Design review of a minibinder against HypA

The target was the hydrogenase maturation factor HypA from Desulfomonile tiedjei: MHEMAIVQSIMEILEQQATLHNAKKIVRVSLEFGALTGVMPASIEFGFEVLSKGGIAEGAALDIHIIPIKLYCFDCKKEVTLEDYQPMCPVCSSTSVHIIQGRDEMRIASLEIEDGSS

The starting design was an 88-residue minibinder: NPLPGYDIESGRTMEENIEIAKAVVEELRGYVKNGIISLDEAAQILVDTADEEGIPSSAIWEVYKEVEDDPTMQEIAKRALIKISRQQ

Predicted complex (target, then binder):
């Protein structure tokens, strides 16, 4: 996915939340992306700086965390952390598996606001 | 003043996504128990619905863990999760 489009979606959510909470300013945005999304943090940082200009998130601190891949095996009933994705359990070779994290996360994990109080 | 987190694709909180996913699985369980669709058909419908609604697979994973006392709901969620992972 193109990182500028991701940042555009982030900015839409931030504007909606600022309106909902009558925020004067957003001071911190914490983001999480799954390792398998291929998202480049530097590209997100650049897009955020560009798209936040003149808005409520201008100058906000931006934290980005890449979530490592974890696989759950329904046959072993165990989690396994993977460096590279594979479609089977590395212990028992079962294909009854699920990527419990690292697949597709694109989240605003938290945001901090100034609400207009002095 | 921290505010709750949001899934960027859906614009919803994870709690909201989990509630929606659970409601879909509950409805599909009814169709399965009444013989209208198979477990595999229910799982495929869940996959398609989640994609259309922007519901992340992590929400379905939470439903799987929540419904351990309902074998039909749990199996629908499990099959959907496996289908999603095979698409990677």
């Amino acid at each position: 996915m193109h990182e500028m489009a991701i940042v555009q979606s982030i900015m839409e959510i931030l504007e909606q939340q600022a309106t909902l909470h009558n925020a004067k300013k957003i001071v911190r945005v914490s983001l999480e992306f799954g390792a398998l999304t291929g998202v480049m943090p530097a590209s997100i940082e650049f897009g955020f700086e560009v798209l936040s200009k003149g808005g409520i998130a201008e100058g906000a601190a931006l934290d980005i965390h890449i979530i490592p891949i974890k696989l759950y095996c329904f046959d072993c009933k165990k989690e396994v952390t993977l460096e590279d994705y594979q479609p089977m359990c590395p212990v028992c070779s079962s294909t009854s598996v699920h990527i419990i994290q690292g697949r597709d996360e694109m989240r605003i994990a938290s945001l901090e606001i100034e609400d207009g109080s002095s | 003043n921290p505010l709750p987190g949001y899934d960027i694709e859906s614009g919803r909180t994870m709690e909201e996504n989990i509630e929606i996913a659970k409601a879909v699985v509950e409805e599909l369980r009814g169709y399965v128990k009444n013989g209208i669709i198979s477990l595999d058909e229910a799982a495929q419908i869940l996959v398609d619905t989640a994609d259309e609604e922007g519901i992340p697979s992590s929400a379905i994973w939470e439903v799987y863990k929540e419904v351990e006392d309902d074998p039909t709901m749990q199996e629908i969620a499990k099959r959907a999760l496996i289908k999603i992972s095979r698409q990677q």

The site had two parts. The binder's N-terminal segment paired with the backbone of target M106 and I108 and laid side chains against target helix residues I10, I13 and Q17. The binder's third and fourth helices covered target Y72, F74, H98 and I100, with target R103 nearby. All structures and binding outcomes here are computational predictions, not measurements.

1. The first variant combined N1L and Y6M, and predicted binding declined. At the binder's tip, leucine gave up a hydrogen bond to target D115. In its strand, methionine kept the backbone pairing and the contact with target I13 but lost target Q17. The effects of the two substitutions could not be separated.

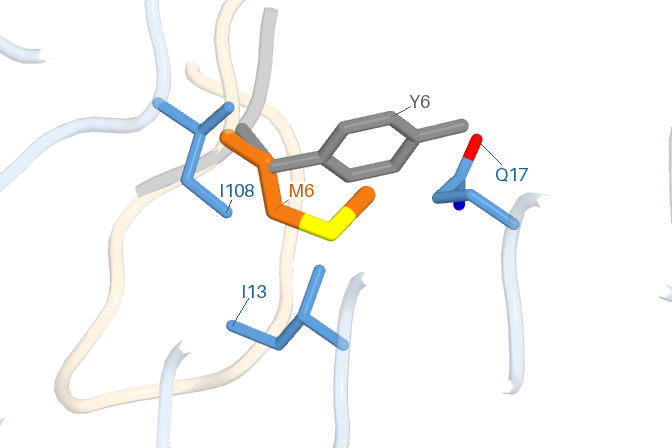
Y6M beside target I13, Q17 and I108, with the old side chain gray, the new one orange and target residues blue. The close-ups each come from a single predicted structure, whose polar contacts are dashed; only those that persist from model to model count as bonds in the text.

2. Following D7E and I82V, the modelled complex was less stable than the starting one. The longer glutamate in the strand formed a salt bridge with target R107. In the fourth helix, valine still met target F74 and S96, but neighbouring binder L81 lost its packing against target F74 and its hydrogen bond to target H98, which may have outweighed the new bridge.

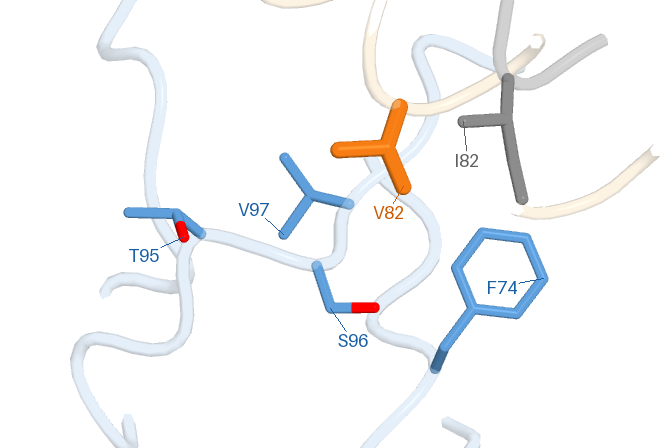
I82V with target F74, T95, S96 and V97.

3. The E9I and S85D substitutions enhanced predicted affinity. Isoleucine in the loop rested against target M106, which glutamate had only grazed. Aspartate in the fourth helix kept serine's hydrogen bonds to target Y85, H98 and I99 and added a salt bridge to target R103. Either the nonpolar contact or the charge pairing could have helped, and both substitutions were carried forward.

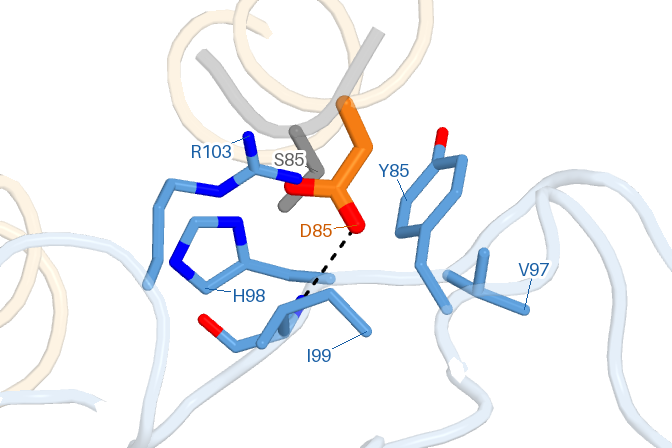
S85D with target Y85, H98, I99 and R103.

4. For G5S with D85E, predicted binding was about level with the best design so far. Serine in the strand hydrogen-bonded to the backbone of target I108. Glutamate preserved the bridge to target R103, suggesting room for either acidic side chain. Neither substitution was kept.

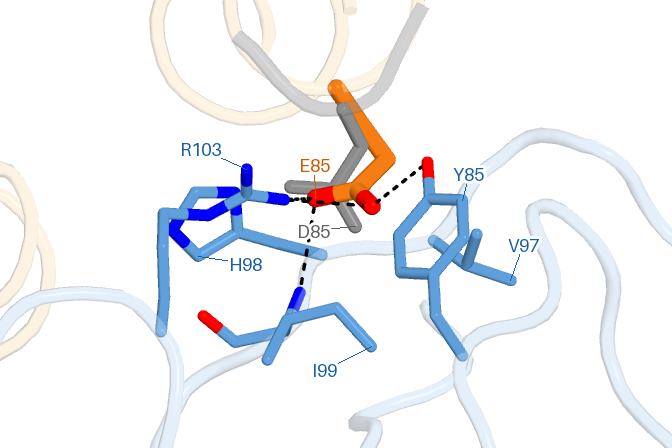
D85E with target Y85, V97, H98, I99 and R103.

5. The binder received Y6L and L81K, and predicted binding fell sharply. Binder L6 lost tyrosine's packing against target I13 and its hydrogen bond to target Q17. In the fourth helix, K81 and its neighbour I82 both came away from target F74, an aromatic surface probably better suited to leucine than to a charged residue.

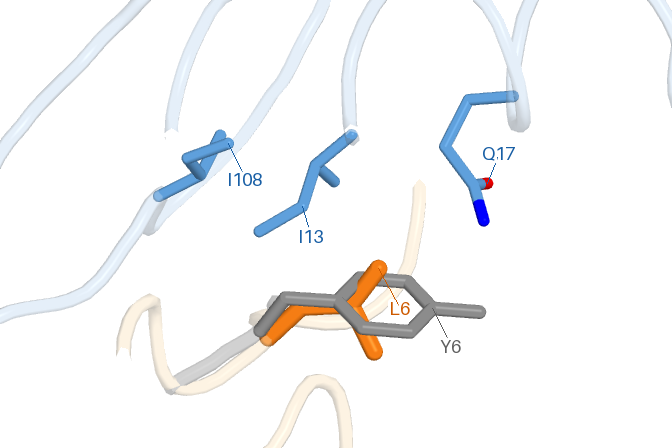
Y6L with target I13, Q17 and I108.

6. Following L81Q and D85P, the complex was predicted to be much less stable. Glutamine held target H98 but not F74. Proline gave up aspartate's hydrogen bonds and the bridge to target R103. Lacking a backbone amide hydrogen, it may also have distorted the end of the fourth helix.

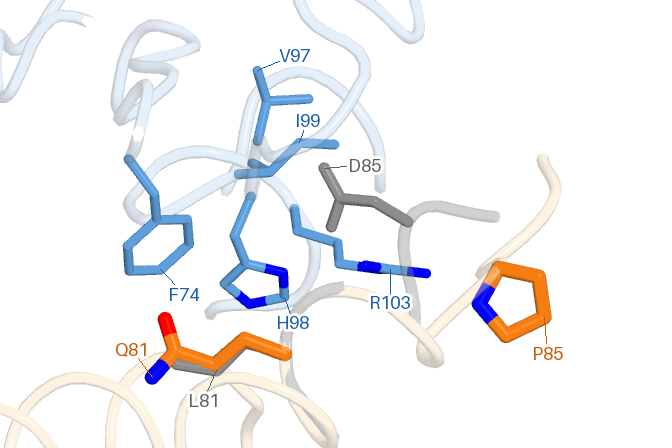
D85P and L81Q with target F74, H98, I99 and R103.

7. The L81Y and R86I substitutions greatly reduced predicted affinity. Leucine had lain against target F74 and H98, and arginine had hydrogen-bonded to target T95, which an isoleucine side chain cannot do. The variant could not be placed reliably on the target, so its new contacts were unknown.

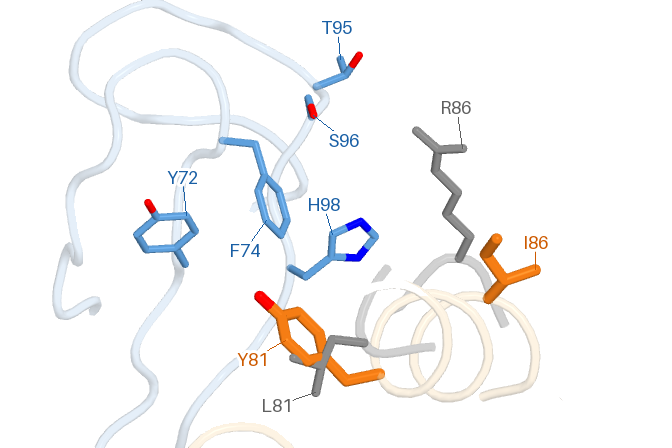
L81Y and R86I with target Y72, F74, T95 and H98.

8. For D7A with D85F, the computed change in binding was a large decrease. No dependable arrangement of the complex emerged. Binder D7 had made only marginal contact, whereas D85 had supplied hydrogen bonds and the bridge to target R103. Losing that polar network was a plausible cause, though it was not tested alone.

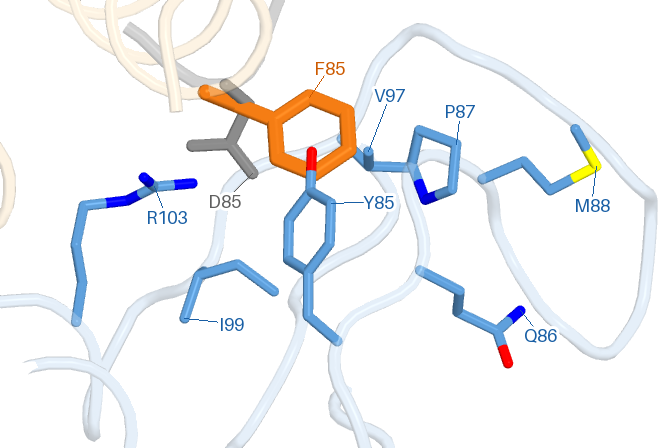
D85F laid onto the earlier design's pose, with target Y85, V97, I99 and R103.

9. Y64L and L81Q were introduced together, and expected binding declined steeply. Binder Y64, in the third helix, and L81 had both touched target F74. Neither replacement did, and binder I82 lost that contact too. The hydrophobic cluster around the ring appeared to have loosened.

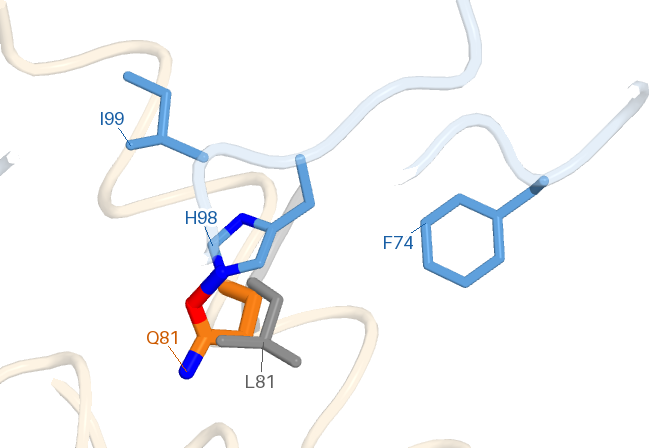
L81Q with target F74, H98 and I99.

10. Following P4H and G54K, the modelled complex was more stable. Neither loop position had made steady contact before, and lysine still made none. Histidine hydrogen-bonded to the backbone of target A109, while binder G5 gained backbone bonds to target I108 and A109. This longer strand pairing may explain the gain, which came even though binder Y6 lost target Q17. Both substitutions were carried forward.

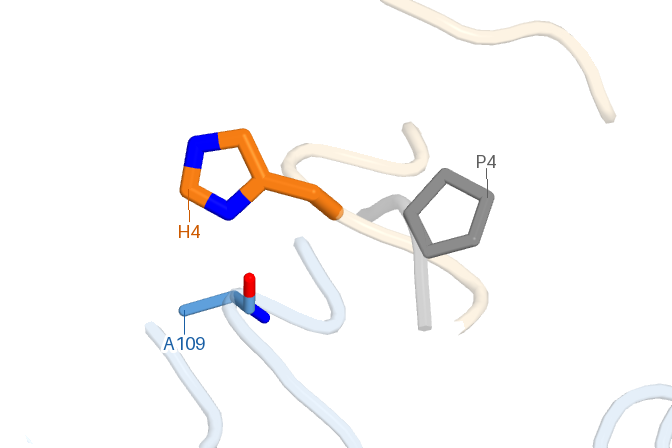
P4H with target A109.

11. The S57A and L81Y substitutions strongly reduced predicted affinity. Binder S57, in the third helix, had only brushed the target, while L81 had sat against target F74 and H98. Tyrosine may have been too bulky there, but the modelled placement was too uncertain to show it.

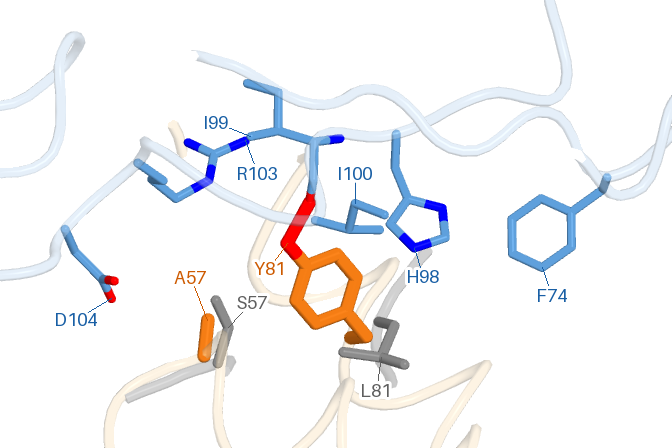
L81Y and S57A with target F74, H98, R103 and D104.

12. For I8V, predicted binding was essentially unchanged. The smaller loop residue no longer reached target I108, but kept its packing against target I10, I13, M106 and R107 and its backbone bond to target M106. This largely nonpolar patch seemed to tolerate one carbon fewer. The substitution was not kept.

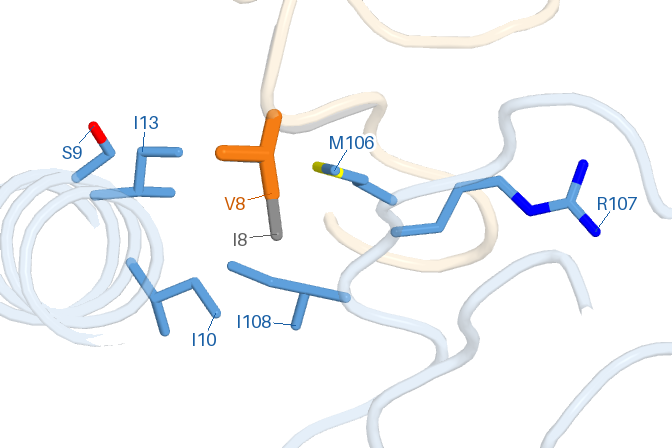
I8V with target I10, I13, M106, R107 and I108.

13. The binder's strand was given G5A and D7E, and predicted binding dropped sharply. Alanine touched target A109 but lost glycine's backbone bonds to target I108 and A109, perhaps because its methyl group hindered close pairing. Glutamate again bridged to target R107, while binder M14 lost contact with that arginine.

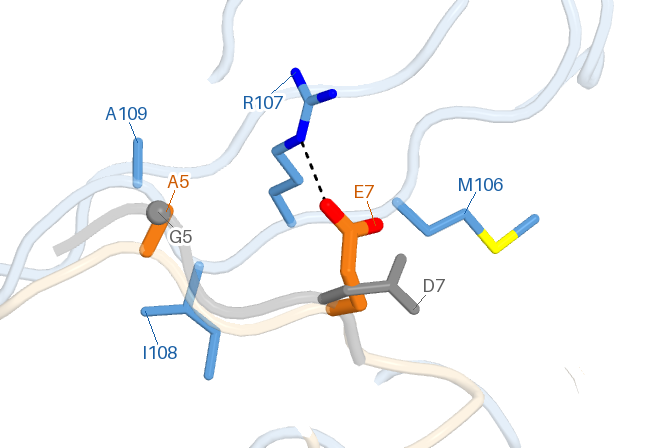
G5A and D7E with target M106, R107, I108 and A109.

14. Following L81W alone, the computed complex was far less stable. Tryptophan retained leucine's packing partners, target F74 and H98, and added target Y72 and I100. However, binder W61 and Y64 both lost target F74. The large indole probably won its contacts by crowding out its neighbours.

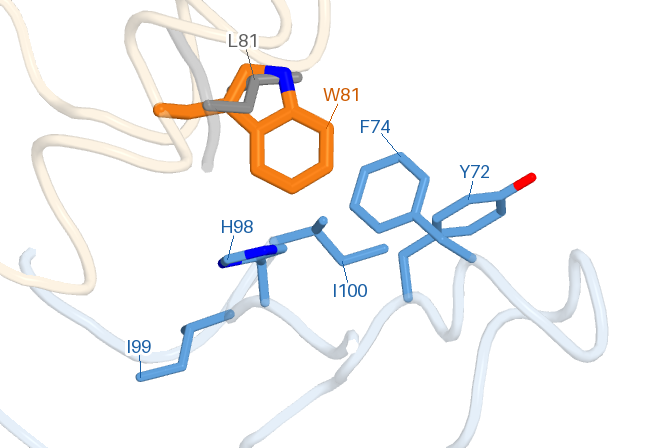
L81W with target Y72, F74, H98 and I100.

15. The I8L substitution enhanced predicted affinity and was carried forward. Leucine kept target I10, M106 and I108 and the backbone bond, but no longer packed against target I13 or R107. Elsewhere, binder S57 gained a hydrogen bond to target H98. Leucine's branching may have fitted better, though the contacts did not clearly explain the gain.

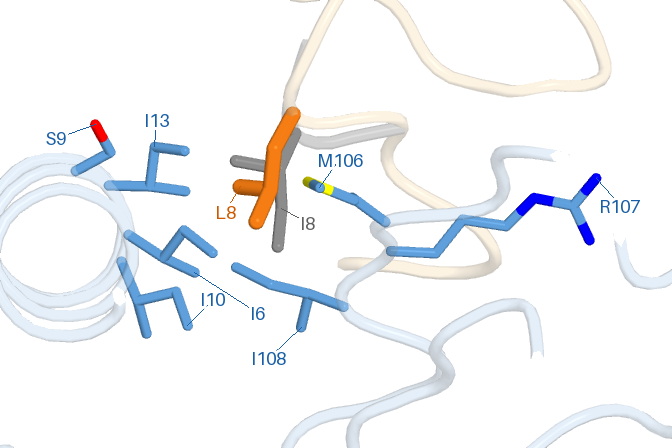
I8L with target I10, I13, M106, R107 and I108.

16. For L3A with M14F, the expected change in binding was a decrease. Alanine in the N-terminal loop stayed on target Q17 but fell short of target I108 and L111. Phenylalanine in the first helix lost methionine's contact with target R107, and binder S58 lost its hydrogen bond to that residue. Reduced packing at either position could have been responsible.

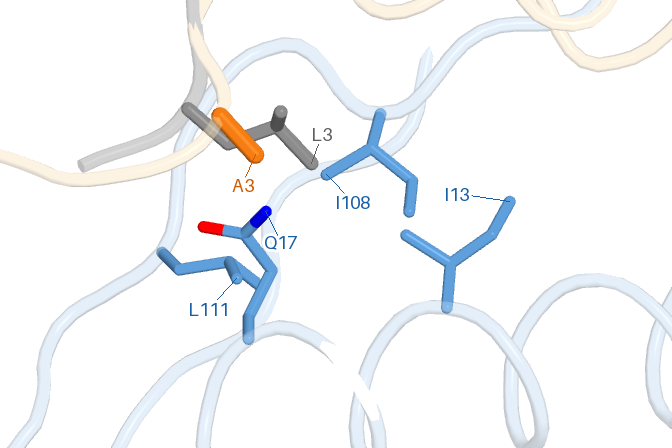
L3A with target I13, Q17, I108 and L111.

17. I9P and S58G were made together, and the result was a large decline in predicted binding. Proline lost a light contact with target M106, and adjacent binder L8 lost target I108. Glycine removed the third helix's hydrogen bond to target R107. Both residues alter backbone flexibility, so either might also have disturbed the binder's shape.

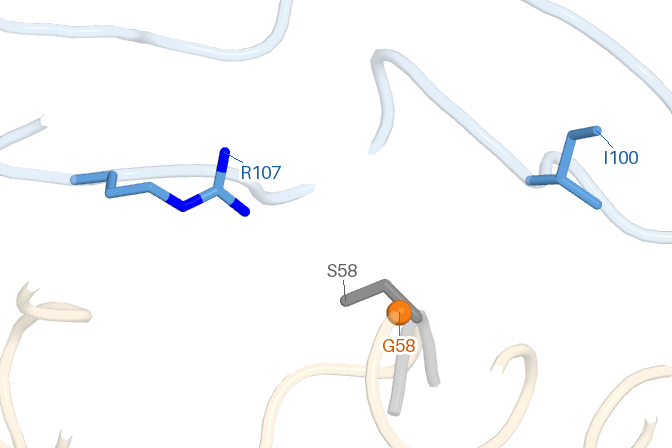
S58G with target I100 and R107.

18. Following I9V, the modelled complex was about as stable as that of the best design so far. Both side chains only skimmed target M106, consistent with a loop position at the edge of the interface. Isoleucine was retained.

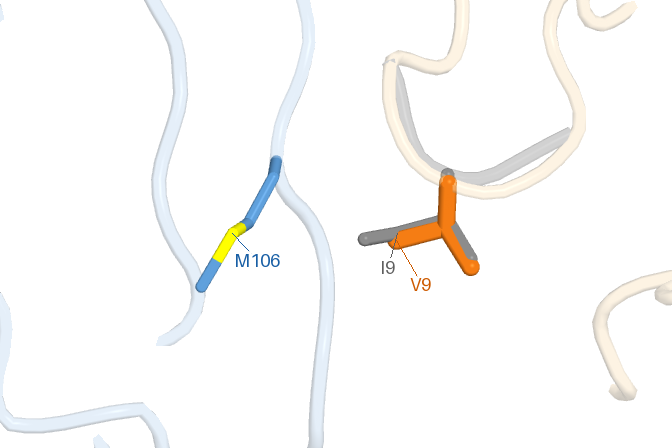
I9V with target M106.

The best design overall was variant 15, which carried P4H, I8L, E9I, G54K and S85D and was predicted to bind far better than the start, with a confidently modelled interface: NPLHGYDLISGRTMEENIEIAKAVVEELRGYVKNGIISLDEAAQILVDTADEEKIPSSAIWEVYKEVEDDPTMQEIAKRALIKIDRQQ

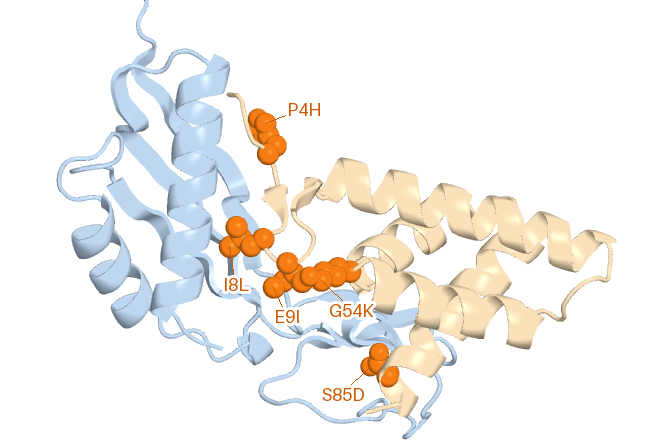
The final complex, with the target pale blue, the binder pale orange and side chains that differ from the start as orange spheres.

Along target M106 to A109, the predictions favored close backbone pairing flanked by hydrophobic side chains. On the binder this meant L3, G5, Y6 and L8, the last being the only improvement traced to a single substitution. Serine at position 5 was tolerated before the pairing lengthened, while alanine afterwards was part of a large decline. Binder H4 and K54 were favored as a pair, although the histidine's hydrogen bond was not among the final contacts. At target R107, the predictions favored keeping binder M14 and S58, and both variants that added a salt bridge from E7 fared worse.

Around target F74 and H98, the predictions favored an intact cluster of binder W61, Y64, L81 and I82, with an acidic residue at binder position 85 facing target R103. Every variant with a charged, polar or aromatic replacement for L81 fared far worse, though only tryptophan was tested alone. The predictions also argued against proline or phenylalanine at position 85 and against I9P with S58G, all seen in paired substitutions. Above all, they favored side chains that fitted the existing packing over those that gained contacts at their neighbours' expense.